The target is an FCD domain-containing protein from Gammaproteobacteria. Its site is a mostly helical surface, with an adjoining loop, that mixes hydrophobic and charged side chains. The binder is a nanobody, numbered sequentially along its chain, as is the target. All structures and binding changes here come from computation, not from the lab.

Target sequence: GEVAFAAVRVDELLLARANMEAMLVSLAIARGGDEWEADVLAKAHLLSKLEACDASEKMLDEWDLRHQAFHTAIVAGCGSYYLLQMRERLFDLAARYRFIWLRRT

Starting nanobody, the initial running best: QVQLVESGGGSVQAGGSLRLSCAASGRTSGIIAVAWFRQAPGKERENVAVIVWEPGLTYYAESVKGRFTISRDNAKNTVYLQMNSLKPEDTAVYYCAASLDDPSFVRRPESYDYWGQGTQVTVSS

In silico complex, binder last:
Amino acid sequence: GEVAFAAVRVDELLLARANMEAMLVSLAIARGGDEWEADVLAKAHLLSKLEACDASEKMLDEWDLRHQAFHTAIVAGCGSYYLLQMRERLFDLAARYRFIWLRRT
Amino acid sequence: QVQLVESGGGSVQAGGSLRLSCAASGRTSGIIAVAWFRQAPGKERENVAVIVWEPGLTYYAESVKGRFTISRDNAKNTVYLQMNSLKPEDTAVYYCAASLDDPSFVRRPESYDYWGQGTQVTVSS
């Protein structure tokens, strides 16, 4: 039925998202230079400074921001504005389908 | 792809304890975070606890802090929620969820791509 169809669509989006991410990382490695690498290392360093602990809400929010910055920095080296826009759309669509699914269940 | 199976739910008296398990299988090496959510009838699904794989950060909703503990067993690919000092208001269906490479905030349910089927926890007065 409709729920089974929606589940197949979410699986399809997740597959597309995973393949897009892998392609963007590969392009970034192939096309990135020293400044890209330095930025990635800086973001990785900032993320690594957060230690294992019982986190406050503020600390978990900080982890989220540093984690997002790190992933963004990696794919930024791919050299394609349009591929990055497609990536954002796939993430947005997956979140929208998940939001709808959670409300109906 | 990741499959999650919850177990350990049931009925207990107020003040009692339960331990929920979330067993993960499939492509588990990419998991960044696992969270427990709960949903009581007529209410929206709410975050209960989060564990971030690296660096091992844990987070708890204020309503459960000090009573619930989230932990993981890497050898078994399993995350636990130890629930102590249970109250009737803890009655809900509890869901585990996993996030892989998601740039969104890990307290939000929209950030979780993989979900278990849920396990009922009922706490009677």

Step 1 mutates the binder's CDR3: P to S at position 103 and V to W at 106. The proline's backbone hydrogen-bonds to target Q68, while the valine rests on target L60 and W63 and bonds through its backbone to D64. The predicted effect on binding is strongly negative. No reliable pose emerges; tryptophan may be too bulky here, though the serine could share the blame.

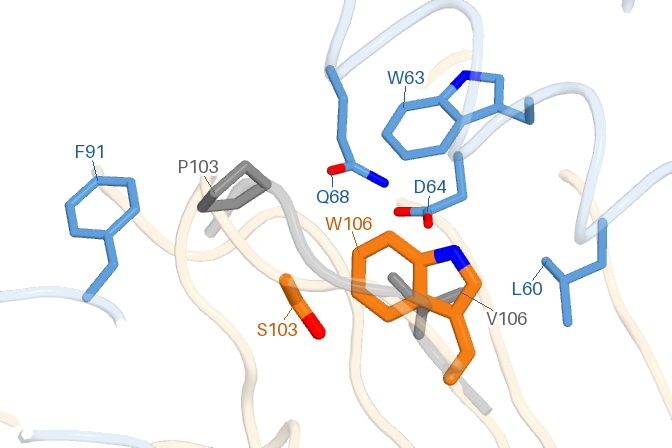
P103S and V106W near target L60, W63, D64 and Q68, with old side chains gray, new ones orange and target residues blue. Throughout, dashed lines are the polar contacts of just the one model drawn; the description keeps to bonds found in a majority of the models.

Step 2 changes V to I at position 52 in CDR2, where valine touches target W63, along with P to L at 103 and V to Y at 106. The computed outcome, against the running best, is a loss. Binder L103 reaches target Q68, H71 and F91, but Y106 gives up target L60, and the binder's framework R45 leaves target L102 and T105. Those losses may outweigh the new packing.

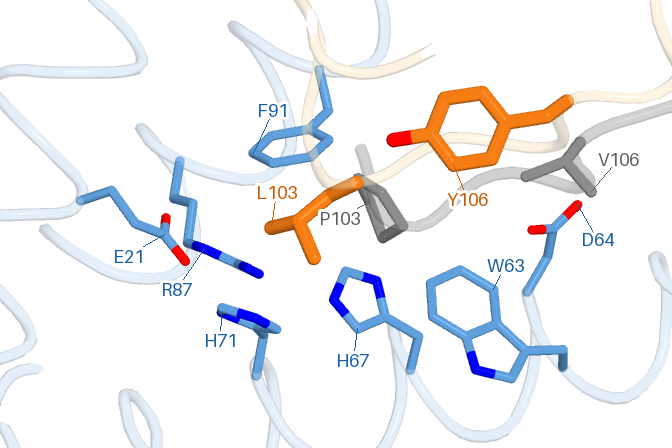
P103L and V106Y with target W63, D64, H67, H71 and F91.

Step 3 makes two CDR2 mutations, P to T at position 55 and L to V at 57. The proline lies against target L50, E51 and A52, and the leucine against target W63. The prediction is that this pair greatly weakens binding. The complex cannot be placed with confidence, perhaps because the loop needs proline's rigidity or leucine's reach.

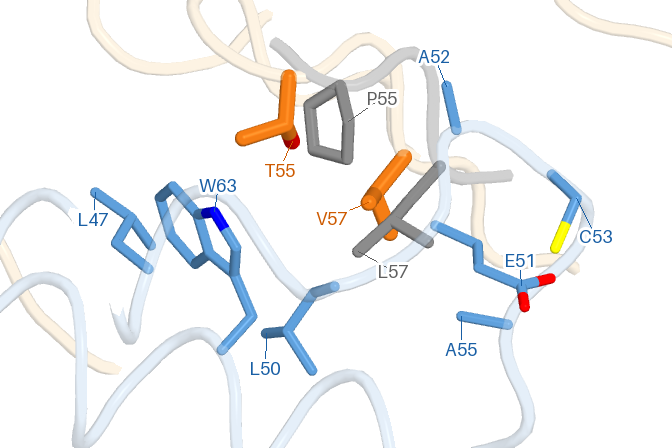
P55T and L57V beside target L50, E51, A52 and W63.

Step 4 combines P to V at position 55, V to K at 106, R to K at 107 and D to Y at 113. Binder R107 forms salt bridges with target E57 and D61; binder D113 forms one with target R17 and also contacts L14 and R98. With these mutations, the binder is expected to underperform the running best. K106 pairs with target D64 and Y113 packs broadly, but the salt bridges to target D61 and R17 vanish, and binder V55 leaves the target loop. The original charge pairs are plausibly worth more than their replacements.

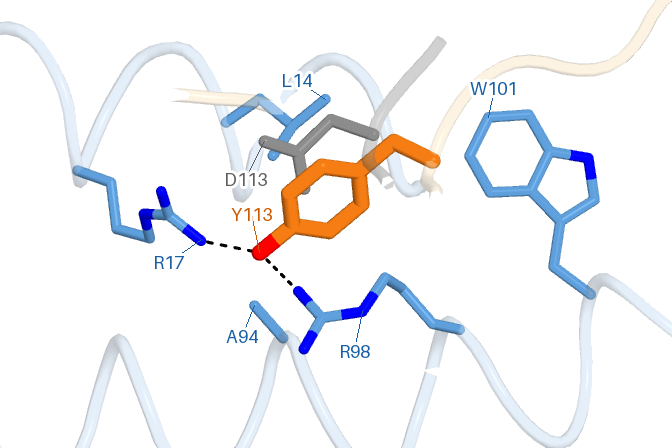
D113Y among target L14, R17, A94, R98 and W101.

Step 5 changes Y to L at position 59, where the ring covers target S56, E57 and L60, and D to E at 113, the partner of target R17. With the running best as the baseline, this sharply lowers predicted affinity. No dependable pose remains. Since glutamate keeps the charge, the likely fault lies in its extra length or in the missing ring.

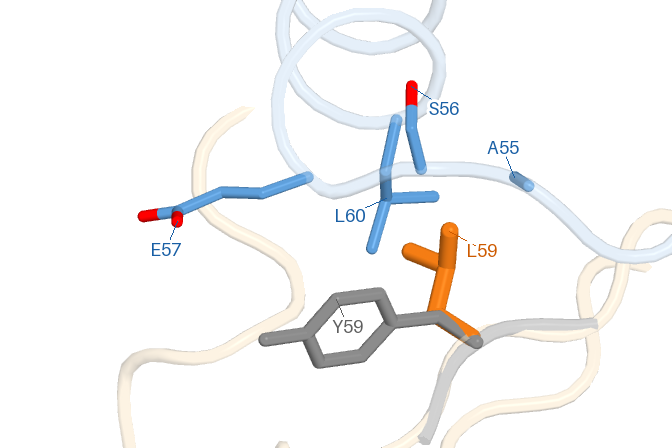
Y59L, laid onto the earlier pose, with target S56, E57 and L60.

Step 6 changes T to R at position 58 and S to Y at 111. The threonine pairs backbone to backbone with target C53 and A55; the serine has no stable contact. After these mutations, the binder shows a modelled gain in affinity over the running best. R58 keeps the backbone pairing and adds a salt bridge to target D54, while Y111 settles on target A95. Binder D101 also reaches target H71, and binder D102 pairs with target R17. Either mutation could help by using previously idle surface, and both are carried forward.

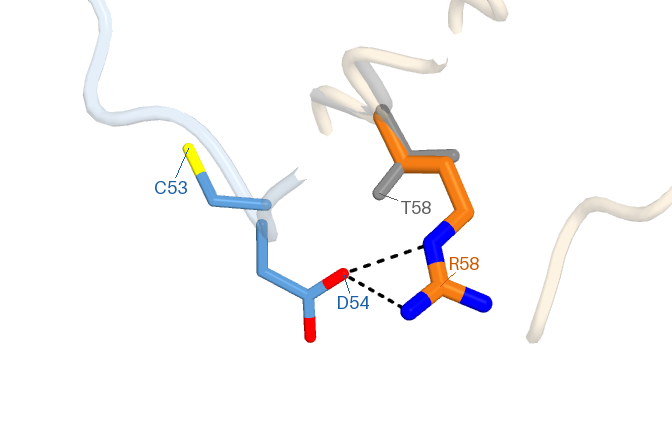
T58R next to target C53 and D54.

Step 7 changes G to N at position 56, which only grazes target A52 and C53, and L to F at 57, against target W63. The computed effect on binding is negative. N56 stays peripheral, while F57 spreads across the target loop and onto M59 and L60. Binder P55 loses target A52, so the ring may crowd its neighbor.

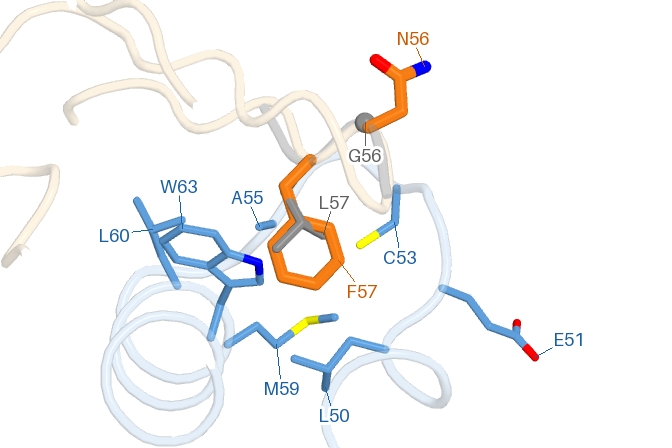
G56N and L57F with target L50, C53, M59, L60 and W63.

Step 8 changes P to Q at position 103, V to L at 106, P to Y at 109 and D to R at 113. Binder P103 now touches target F91, and P109 touches target L102; the other two retain their starting contacts. The predicted outcome relative to the running best is a loss. Y109 adds target W101, but L106 drops target L60 and D64, and R113 loses target R17 and R98. A positive charge probably suits that arginine-rich patch poorly.

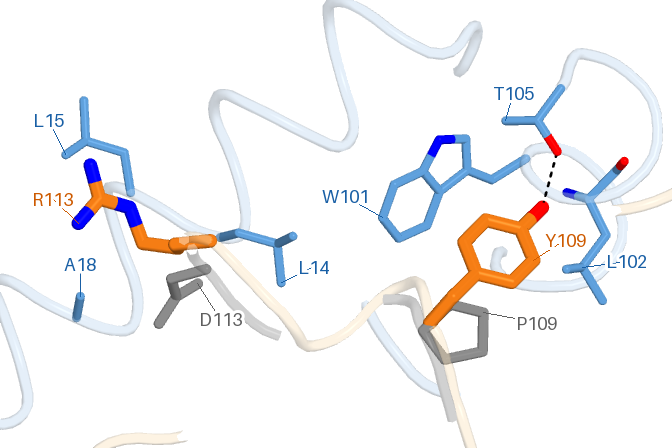
D113R and P109Y near target L14, L15, W101 and L102, with the old binder laid onto the new pose.

Step 9 changes the peripheral G to F at position 56 and E to W at 110, where glutamate lies along target A95, R98 and F99. My expectation is that this weakens binding severely. The model finds no convincing pose, and either large ring could be hard to accommodate.

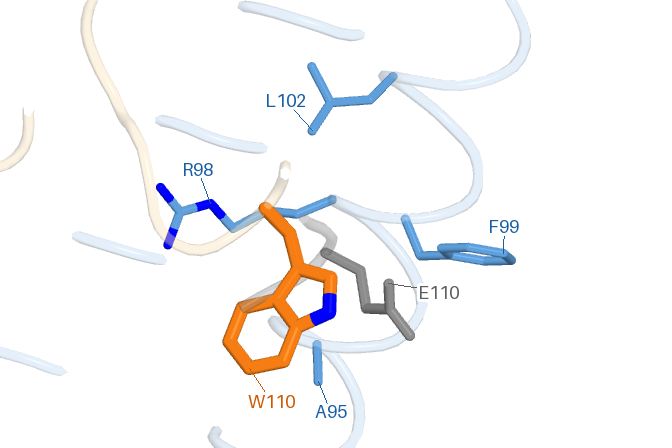
E110W with target A95, R98, F99 and L102.

Step 10 changes P to A at position 55 and Y to H at 111. The proline packs on the target loop and now shares a backbone hydrogen bond with its A52; the tyrosine sits on target A95. With this pair included, the binder is predicted to fall behind the running best. Both replacements make only glancing contact, and binder E54 loses its hydrogen bond to target W63. The smaller side chains seem to leave their sites underfilled.

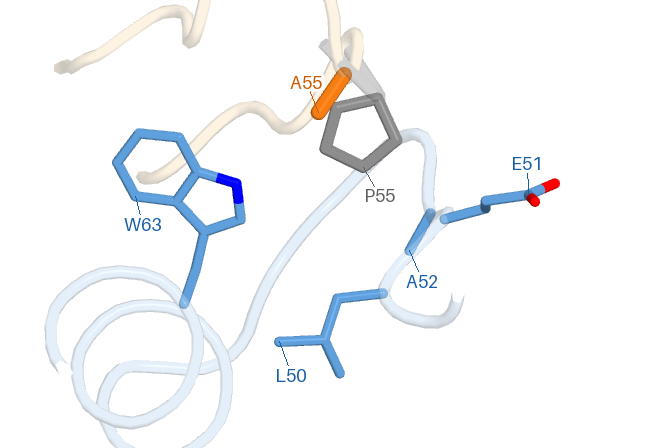
P55A near target L50, E51, A52 and W63.

Step 11 changes G to N at position 56, D to G at 102 and V to S at 106. The glycine is peripheral, the aspartate contacts target R17 and F91, and the valine still meets target L60, W63 and D64. Against the running best, this raises computed affinity. S106 keeps target L60 and the backbone bond to D64, and adds a side-chain hydrogen bond to that same aspartate. N56 contributes little contact, and G102 surrenders its salt bridge. A small hydroxyl beside a carboxylate, or a more flexible loop, could explain the gain. All three mutations are kept.

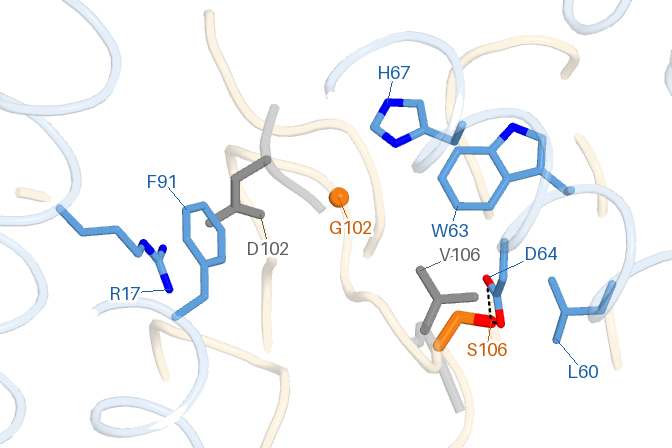
V106S and D102G with target R17, L60, D64, H67 and F91.

Step 12 changes L to F at position 57 and P to F at 103. The leucine now contacts target A55, L60 and W63, while the proline only brushes target W63 and D64. The resulting binder shows a predicted loss in affinity relative to the running best. F57 again spreads widely and F103 reaches target R17 and F91, but binder I32 loses target H67 and binder Y112 loses its bond to target R98. Phenylalanine at 57 has now accompanied two losses, which suggests that broader contact need not mean better fit.

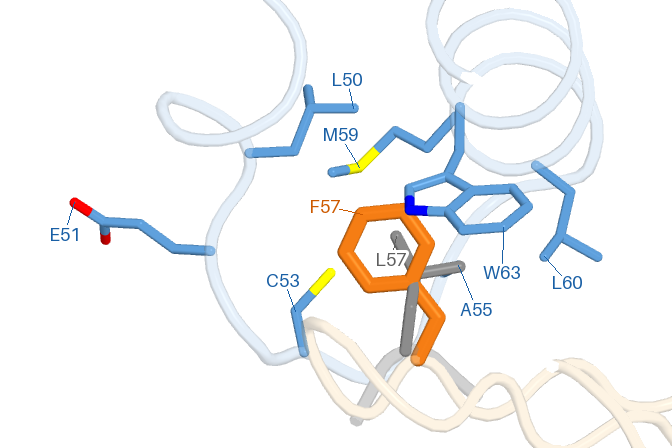
L57F among target L50, C53, A55, M59, L60 and W63.

Step 13 changes R to L at position 58, the partner of target C53, D54 and A55, and Y to P at 59, which covers target S56, E57 and L60. The modelled effect on binding is heavily negative, with no trustworthy pose. Leucine cannot form the salt bridge, and proline both removes the aromatic ring and may distort the neighboring backbone pairing.

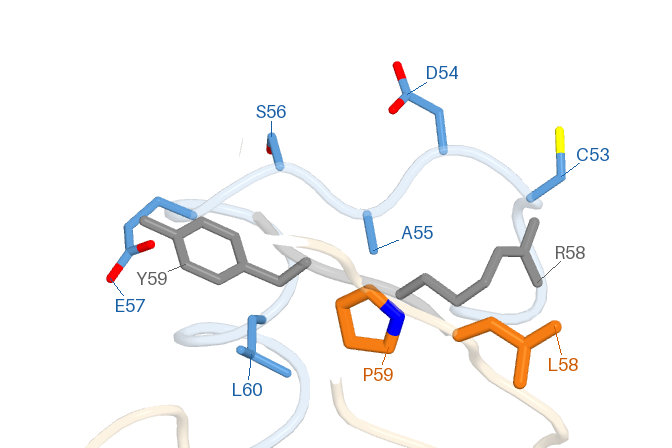
R58L and Y59P along target C53 to E57 and L60.

Step 14 changes F to K at position 105, E to W at 110 and Y to D at 112. The phenylalanine skims target D64, the glutamate lies on target A95, R98 and F99, and the tyrosine's backbone bonds to target R98. The expected outcome, compared with the running best, is a large loss. Again no pose is secure. Tryptophan at 110, shared with step 9, is a suspect, although it is never tested alone.

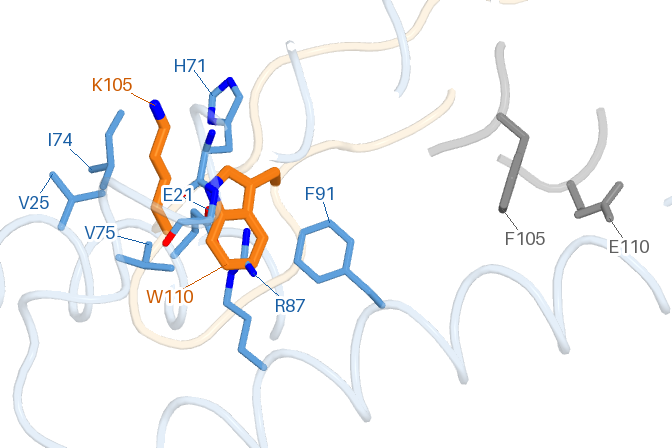
E110W and F105K, laid onto the earlier pose, with target residues including E21, H71, R87 and F91.

Step 15 changes R to A at position 58, E to K at 110 and Y to I at 112, residues that engage the target's D54 loop and the region around its R98. The forecast is that these weaken binding greatly. The pose shifts: A58 has no salt bridge, K110 only grazes target L102, I112 makes no lasting contact, and binder R45 leaves target L102 and T105. Charge reversal near target R98 may contribute to the displacement.

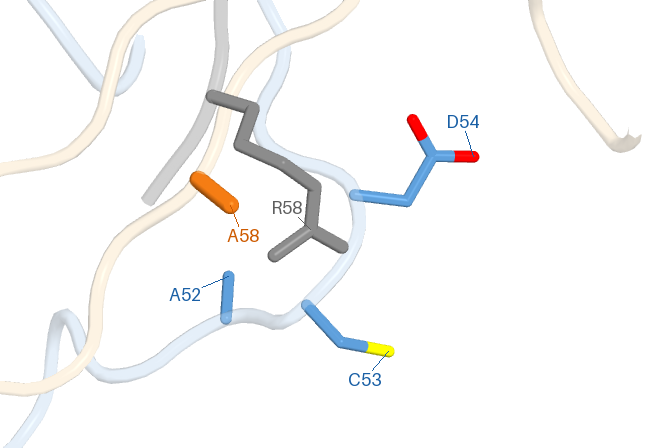
R58A beside target A52, C53 and D54.

Step 16 changes I to A at position 32 in CDR1, P to F at 103, S to T at 104 and F to K at 105. The isoleucine packs on target W63 and H67, while the other three make only faint contact around target D64. With these mutations, the binder is predicted to outbind the running best. T104 packs on target W63 and H67 and hydrogen-bonds to D64 and H67, and F103 meets target Q68 and F91. A32 and K105 hardly touch the target, so the smaller alanine may simply make room for the threonine. All four are kept. F103 and K105 also appeared in predicted losses, showing how little a group's result says about each member.

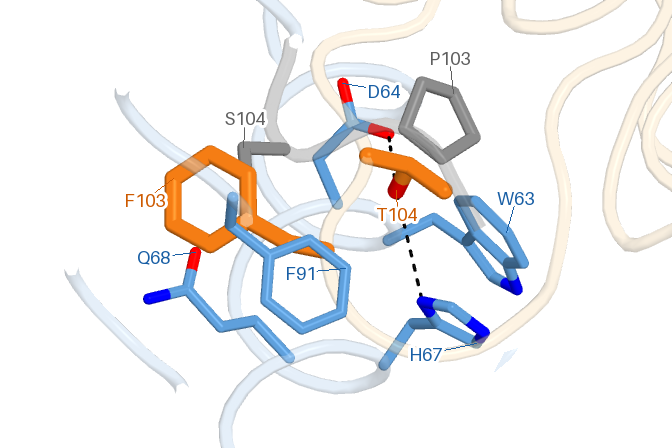
S104T and P103F with target W63, D64, H67, Q68 and F91.

The overall best is the step 16 design, which also carries the mutations of steps 6 and 11. It has a confidently modelled interface and is predicted to bind far better than the start.

Final sequence: QVQLVESGGGSVQAGGSLRLSCAASGRTSGIAAVAWFRQAPGKERENVAVIVWEPNLRYYAESVKGRFTISRDNAKNTVYLQMNSLKPEDTAVYYCAASLDGFTKSRRPEYYDYWGQGTQVTVSS

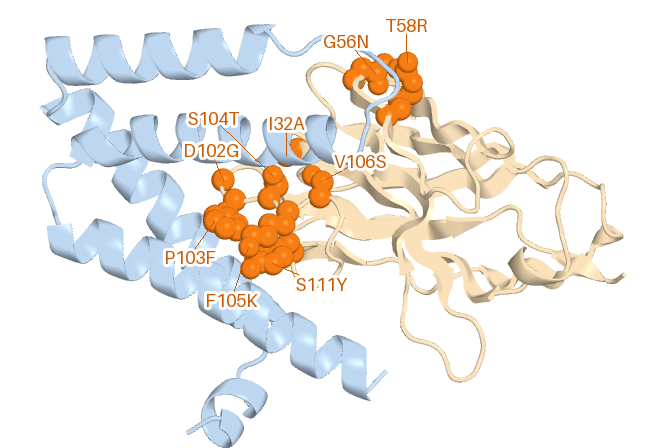
The final complex, with the target pale blue, the binder pale orange and side chains that differ from the start as orange spheres.

The predictions favor a binder whose CDR2 fits closely against the target loop and the nearby L60 and W63: proline at 55, leucine at 57, tyrosine at 59, and an arginine at 58 that pairs with target D54 while its backbone bonds to C53 and A55. In CDR3, they favor small hydroxyl side chains at 104 and 106 beside target D64, with phenylalanine at 103 on target F91 in that setting and tyrosine at 111 on target A95. Charges are best matched, with binder R107 facing target E57 and D61, and binder D113 and E110 near target R17 and R98. Binder R45, P109 and W115 complete the interface around target W101 and L102.

The predictions argue against larger side chains at binder positions 57 and 106, tryptophan at 110, positive charge at 110 or 113, and replacing P55, R58 or Y59. Because every mutation is tested in company, these preferences are inferences from combinations.